Interviewer: The target is the copper chaperone PCu(A)C from Rhodobacterales.

Target sequence: MSFTYKMLATVTAVTLATAAWAQDSITVEDAYARSSGKSAKAGAAFMMIQNLGETDDRLIAAESDVAARVELHTHQVDDNGVAKMLHVEEGFVIPAGETHMLKRGGDHVMFMGISAPFEQGATVPVTLVFEKAGEIVVDIPVDLERKGDHGSHNH

Starting minibinder: SVEEAFREFERVFRRFERFVRRFERRSRSPGLLRLVREKFRKFRRYEASGQSEREYRAAILMMQMLRATLD

Computed backbone of the complex, before any changes:
């Protein structure tokens, strides 16, 4: 009697774990948000996006009620060596098995027309829209004390 | 009003200049502050510029976006 129940419980646990992993292809980690001072109308969010799936995906949009517009942006160096901010209309490819970084000085989520400056310890809810994985809601903490580990000189 | 937008631009631009100076030192990009001052030359003189309220607010937003992502 006892051996039969132990084997059934073991198989069930393995089966559920396998099914859960097969469904979780995109994870978002180490997210944080900031804005540029106490009268700011702009903010940004940064994060790591991991694709554990077998096919490429693409972050195609971000949405949030905290701003009038939310866009996917990057930086590009112009002819004078000045970093320019560009709207990336095609979104960001997240290759299968890889982690794509949204970081200061690189690819990022841009909030335009925020209703109030982001305050340390607050949370910014963002819906990330992926081409294949669909919508993922992330509650992004505001961290105004996060240093740019690469000093924002990585262009 | 255009005048209110100009005064806000002046406050934001002074903060932006301090950021550009820090960024210039950090990135070893000499002359960056001079280029920034030249790009905003017409905005910095209210009566001579002819800029609209919308143009001032767009410049303010751009500077705030750059600071949020690069500072």
């Amino acid at each position: 009697m006892s051996f039969t129940y132990k084997m059934l419980a073991t198989v069930t646990a393995v089966t559920l774990a396998t099914a859960a992993w097969a469904q979780d292809s995109i994870t978002v980690e180490d997210a944080y948000a900031r804005s540029s001072g106490k009268s700011a109308k702009a903010g940004a969010a940064f994060m790591m996006i991991q694709n554990l799936g077998e096919t490429d995906d693409r972050l195609i949009a971000a949405e949030s009620d905290v701003a009038a517009r939310v866009e996917l942006h990057t930086h590009q160096v112009d002819d004078n060596g000045v970093a320019k901010m560009l709207h990336v209309e095609e979104g960001f490819v997240i290759p299968a098995g890889e982690t794509h970084m949204l970081k200061r000085g690189g690819d990022h989520v841009m909030f335009m027309g925020i209703s109030a400056p982001f305050e340390q310890g607050a949370t910014v809810p963002v819906t990330l829209v992926f081409e294949k994985a669909g919508e993922i809601v992330v509650d992004i903490p505001v961290d105004l004390e996060r240093k740019g580990d690469h000093g924002s000189h990585n262009h | 009003s255009v005048e209110e937008a100009f005064r806000e631009f002046e406050r934001v631009f002074r903060r932006f200049e301090r950021f550009v100076r820090r960024f210039e030192r950090r990135s070893r990009s000499p002359g960056l502050l001079r280029l920034v001052r030249e790009k905003f030359r017409k905005f910095r003189r209210y009566e001579a510029s002819g800029q609209s309220e919308r143009e001032y607010r767009a410049a303010i937003l751009m500077m705030q976006m750059l600071r949020a992502t690069l500072d």

Designer: Every structure and binding outcome here is a computational prediction, and none comes from an assay.

Interviewer: What does M65Y do to the predicted strength of the complex?

Designer: It weakens it greatly. Met65, on the binder's third helix, nestles against the target's Ala42, Met85, Met110 and Met112. The mutant has no reliable pose, so I can only infer that this methionine-rich patch prefers a flexible chain to a bulky ring.

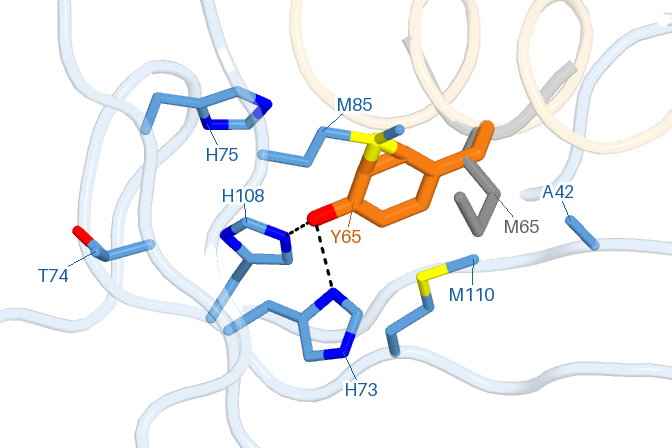
M65Y near target Ala42, Met85 and Met110, with the old side chain gray, the new one orange and target residues blue. In every panel, a dashed line is a polar contact in that particular model; the text follows the consensus of the predictions, so the two can differ.

Interviewer: Does T69D do anything to binding at all?

Designer: Yes, predicted binding drops sharply, leaving no trustworthy pose. Thr69, a turn further along, hydrogen-bonds to target His75 and rests against Met85 and His108. Burying a charge there is probably costly.

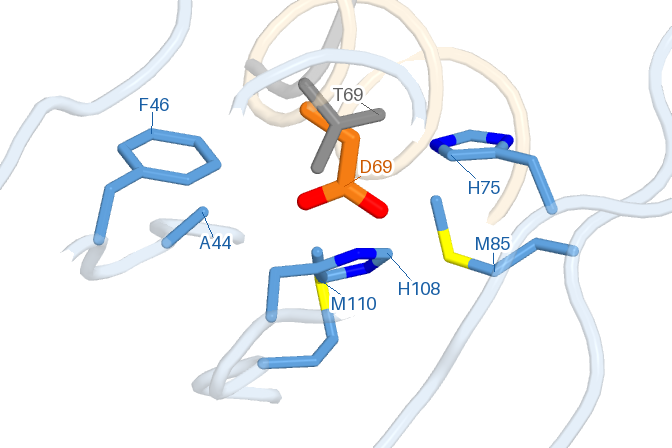
T69D laid onto the earlier pose, near target His75, Met85 and His108.

Interviewer: Say whether R67M raises binding.

Designer: It does in the prediction, and becomes the running best. This third-helix position keeps its backbone hydrogen bond to target Arg34 but gives up target Ser36, whose backbone now bonds to binder Arg15. An uncharged side chain may sit more comfortably near the target's arginine.

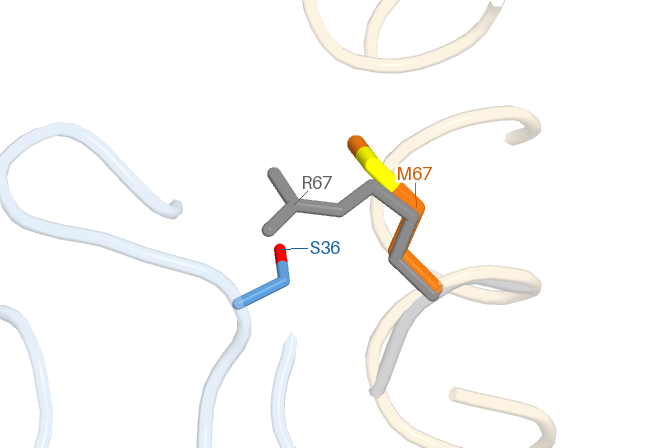
R67M beside target Ser36.

Interviewer: In the model, does L61R tighten or loosen the complex?

Designer: It loosens it severely. Leu61, on the third helix, lies against target Lys41, Ala42 and Met112, while the mutant cannot be placed with confidence. Arginine likely spoils a nonpolar contact and brings positive charge near the lysine.

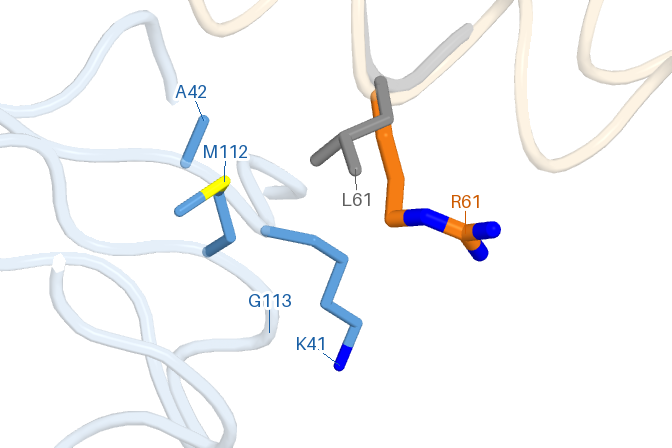
L61R laid onto the earlier pose, near target Lys41, Ala42 and Met112.

Interviewer: How would G31A change the binder's engagement with the target?

Designer: It strengthens predicted engagement and is carried forward. Gly31, on the second helix, has no stable contact, whereas alanine touches target Val77 and Ala83 and forms a backbone-to-backbone hydrogen bond with the latter. Binder Arg34 also bonds to target Gly81, though some contacts elsewhere disappear. The methyl group plausibly fills a small gap and steadies the helix.

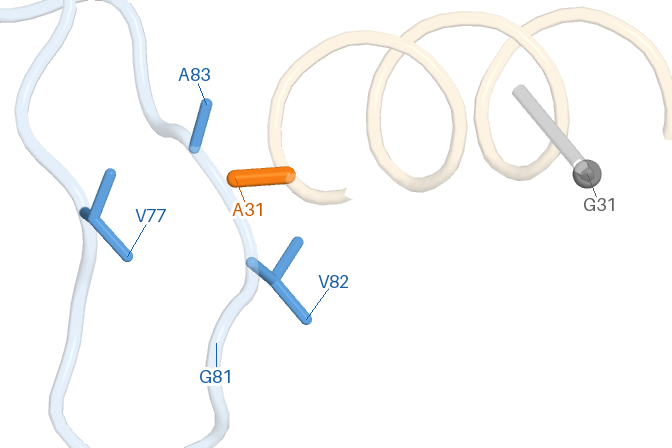
G31A near target Val77, Gly81 and Ala83, with the old binder laid onto the new pose.

Interviewer: What do R15E, S29N and L32F together do to the strength of the complex?

Designer: They strengthen it in the model, and all join the running best. Phe32, on the second helix, keeps leucine's contacts with target His75 and Ala83 and also reaches Gly105. First-helix position 15 only grazes the target, and loop position 29 has no lasting contact, before or after. The ring may help, but no mutation can be credited alone.

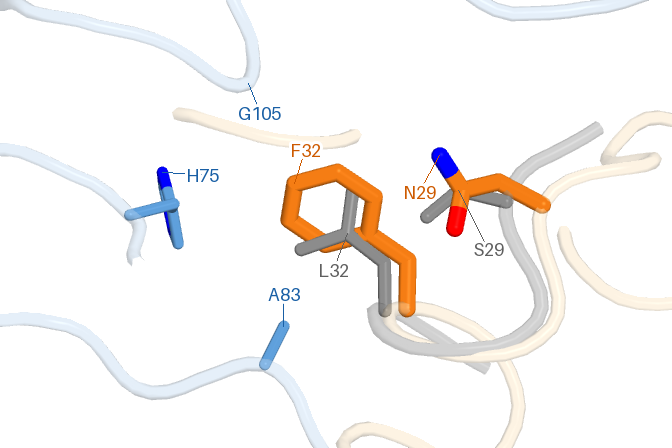
L32F and S29N, with target His75, Ala83 and Gly105.

Interviewer: Does F32D affect binding at all?

Designer: Yes, it weakens predicted binding. Aspartate hydrogen-bonds to target His75 but loses the ring's packing against His75, Ala83 and Gly105. New hydrogen bonds elsewhere don't compensate, which suggests this spot wants nonpolar bulk.

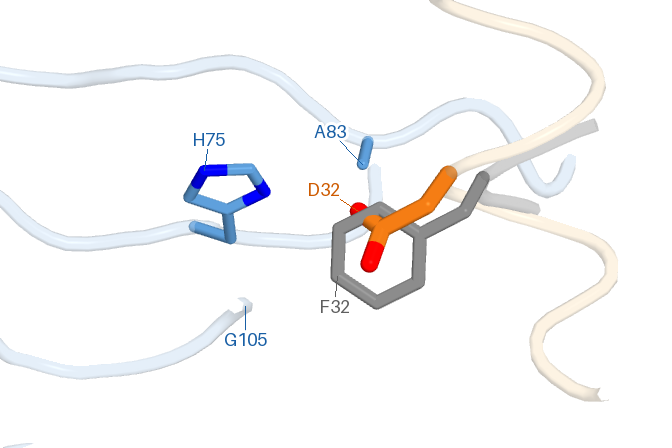
F32D beside target His75, Ala83 and Gly105.

Interviewer: Say whether R26E raises binding.

Designer: It doesn't; computed binding is about flat, so Arg26 stays. This first-helix arginine leans on target His150 and hydrogen-bonds to it, while glutamate holds no contact. That interaction appears dispensable.

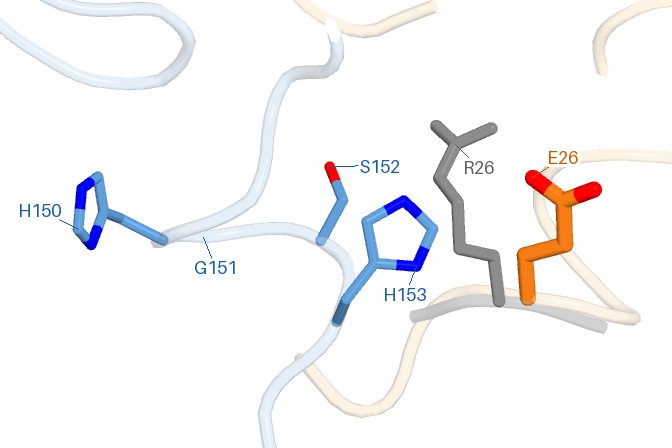
R26E near target His150 and His153.

Interviewer: In the model, does L35M tighten or loosen the complex?

Designer: Neither to any real degree, so Leu35 stays. From the second helix it touches target Ala83, and methionine extends to Lys84. But binder Ala31 loses its backbone bond to target Ala83, so gains and losses may cancel.

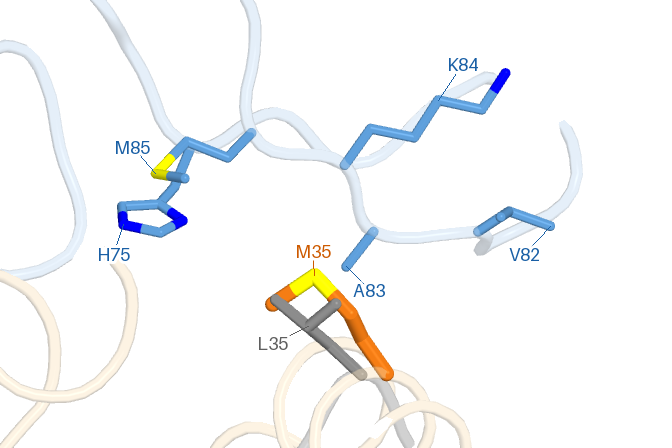
L35M beside target Ala83 and Lys84.

Interviewer: How would K39A change engagement?

Designer: It leaves predicted engagement essentially unchanged and isn't kept. Neither lysine nor alanine at this second-helix position makes lasting contact with the target.

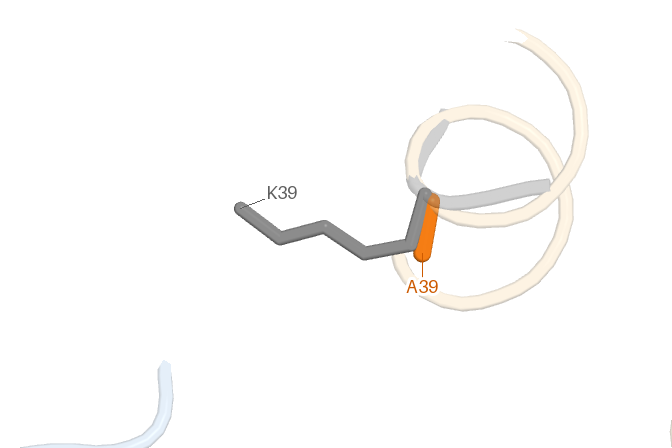
K39A, with no target residue close enough to draw.

Interviewer: What do L35M, F43M and Q64H do to the strength of the complex?

Designer: Nothing notable in the prediction, and the running best stands. Gln64, on the third helix, hydrogen-bonds to the backbones of target Ser39 and Lys41. Histidine keeps only the Lys41 bond but packs more broadly, perhaps an even trade. Met35 again reaches target Lys84, and second-helix position 43 stays off the interface.

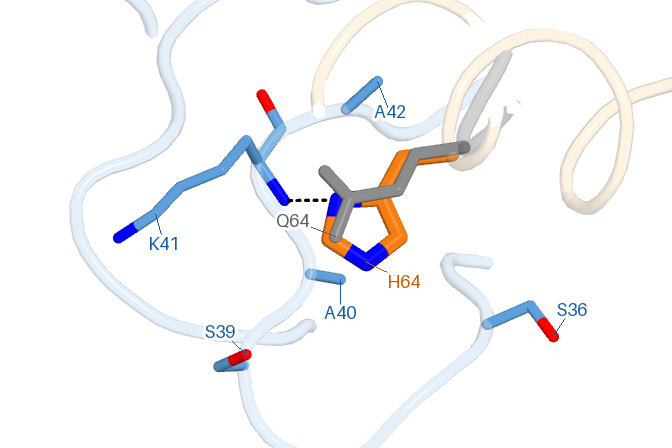
Q64H near target Ser39, Ala40, Lys41 and Ala42.

Interviewer: Do L35K, E38K and A68I do anything to binding?

Designer: Yes, they weaken it in the model. Ala68, on the third helix, sits against target Gly43, and isoleucine spreads onto neighbors including Ser35, Ala42 and Ala44. Lys35 still touches target Ala83, while position 38 loses a glancing contact with Val82. The added contacts at 68 could mean crowding, but the lysines may share the blame.

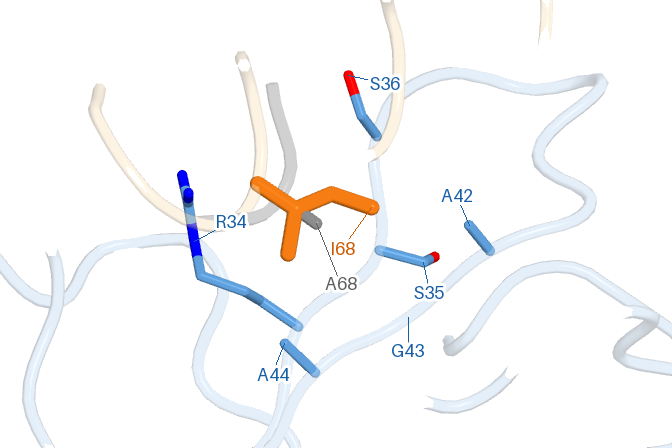
A68I near target Ser35, Ala42, Gly43 and Ala44.

Interviewer: Say whether E8V, A31Q and A68Y raise binding.

Designer: They don't; predicted binding falls steeply. Gln31 keeps target Val77 but loses both the packing and the backbone bond with Ala83. Tyr68 adds contacts, including a hydrogen bond to the backbone of target Ser36, and first-helix position 8 remains peripheral. I suspect the cost lies in enlarging closely fitted alanines, though the mutations aren't separated.

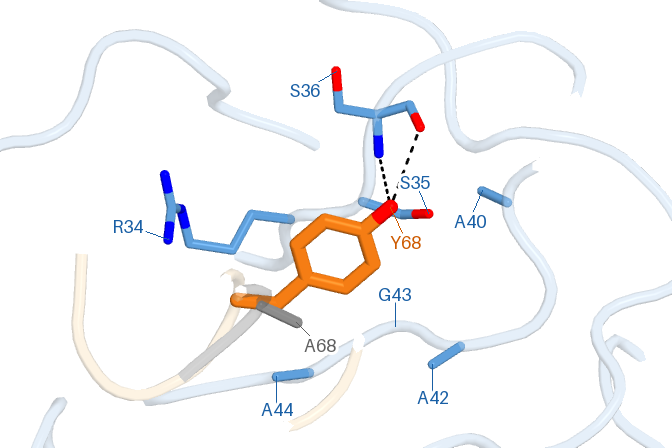
A68Y near target Ser35, Ser36, Ala42 and Gly43.

Interviewer: Does R11A tighten or loosen the modelled complex?

Designer: Neither; it is much the same, and Arg11 stays. This first-helix arginine has no steady hold on the target in the running best, and alanine adds none.

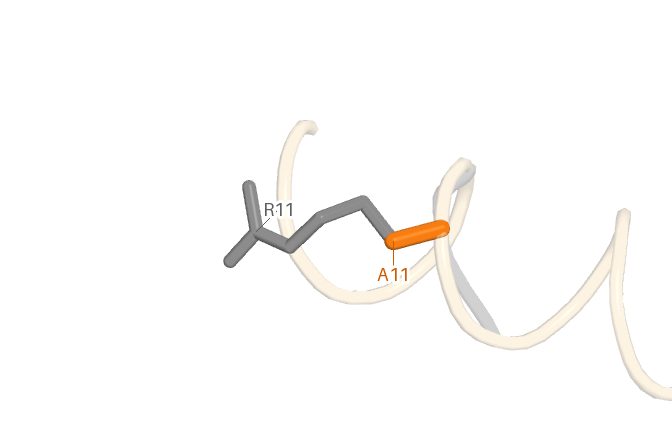
R11A, with no target residue near enough to show.

Interviewer: How would P30E change engagement?

Designer: Expected engagement hardly moves, so Pro30 remains. At the start of the second helix, either residue merely brushes target Gly81.

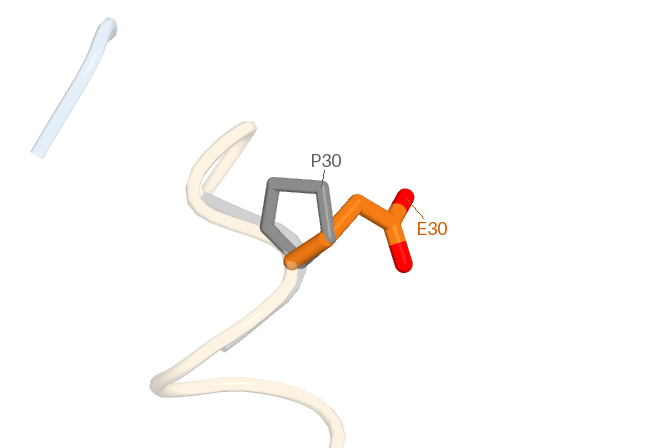
P30E, with no target residue within drawing range.

Interviewer: What does Y46I do to the strength of the complex?

Designer: Nothing notable is predicted, and it isn't adopted. Neither side chain engages the target from this part of the second helix.

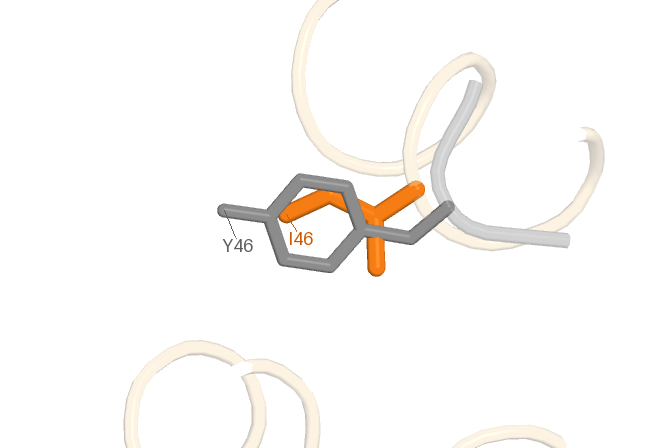
Y46I, with no target residue close enough to appear.

Interviewer: Does M67E do anything to binding at all?

Designer: Yes, it weakens computed binding. The backbone bond to target Arg34 survives, but binder Ala31 loses its bond to target Ala83, and binder Thr69 its contact with Met85. Those losses also occur in neutral mutants, so they don't explain the drop. Methionine beats both arginine and glutamate, hinting that an uncharged side chain suits this position.

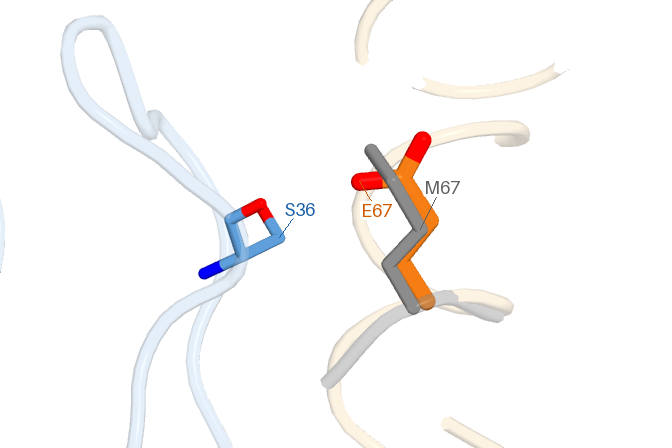
M67E beside target Ser36.

Interviewer: Which design is best overall?

Designer: The one carrying R15E, S29N, G31A, L32F and R67M. It is predicted to bind far better than the start, with a confidently modelled interface.

Its sequence: SVEEAFREFERVFREFERFVRRFERRSRNPAFLRLVREKFRKFRRYEASGQSEREYRAAILMMQMLMATLD

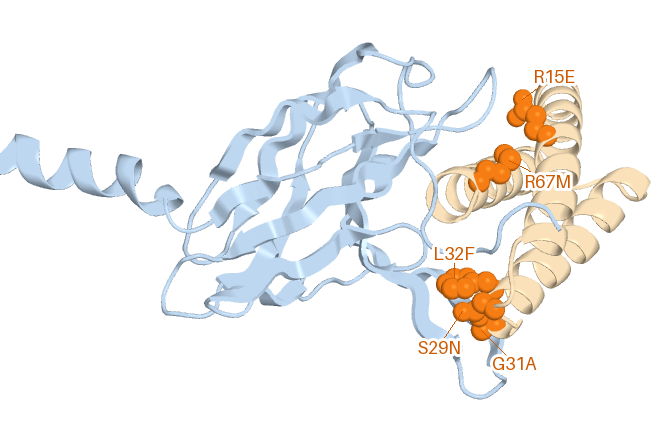
The final complex, with the target pale blue, the binder pale orange and side chains that differ from the start as orange spheres.

Interviewer: What does this target want from a binder?

Designer: On the binder's third helix, the predictions favor nonpolar Leu61 and Met65 against the target's methionine patch, and small, neutral Thr69 beside target His75 and His108. Position 64 suits a side chain that can hydrogen-bond to the target's backbone, and 67 does best with methionine.

On the second helix, they favor alanine at 31 and a hydrophobic residue such as phenylalanine at 32, both against the target strand bearing Ala83. The single mutations at binder positions 11, 26, 30, 35, 39 and 46 matter little.

They argue against charge at 32, 61, 67 and 69, against tyrosine at 65 and, less certainly, against bulk at 31 or 68. Extra contacts alone don't ensure better predicted binding.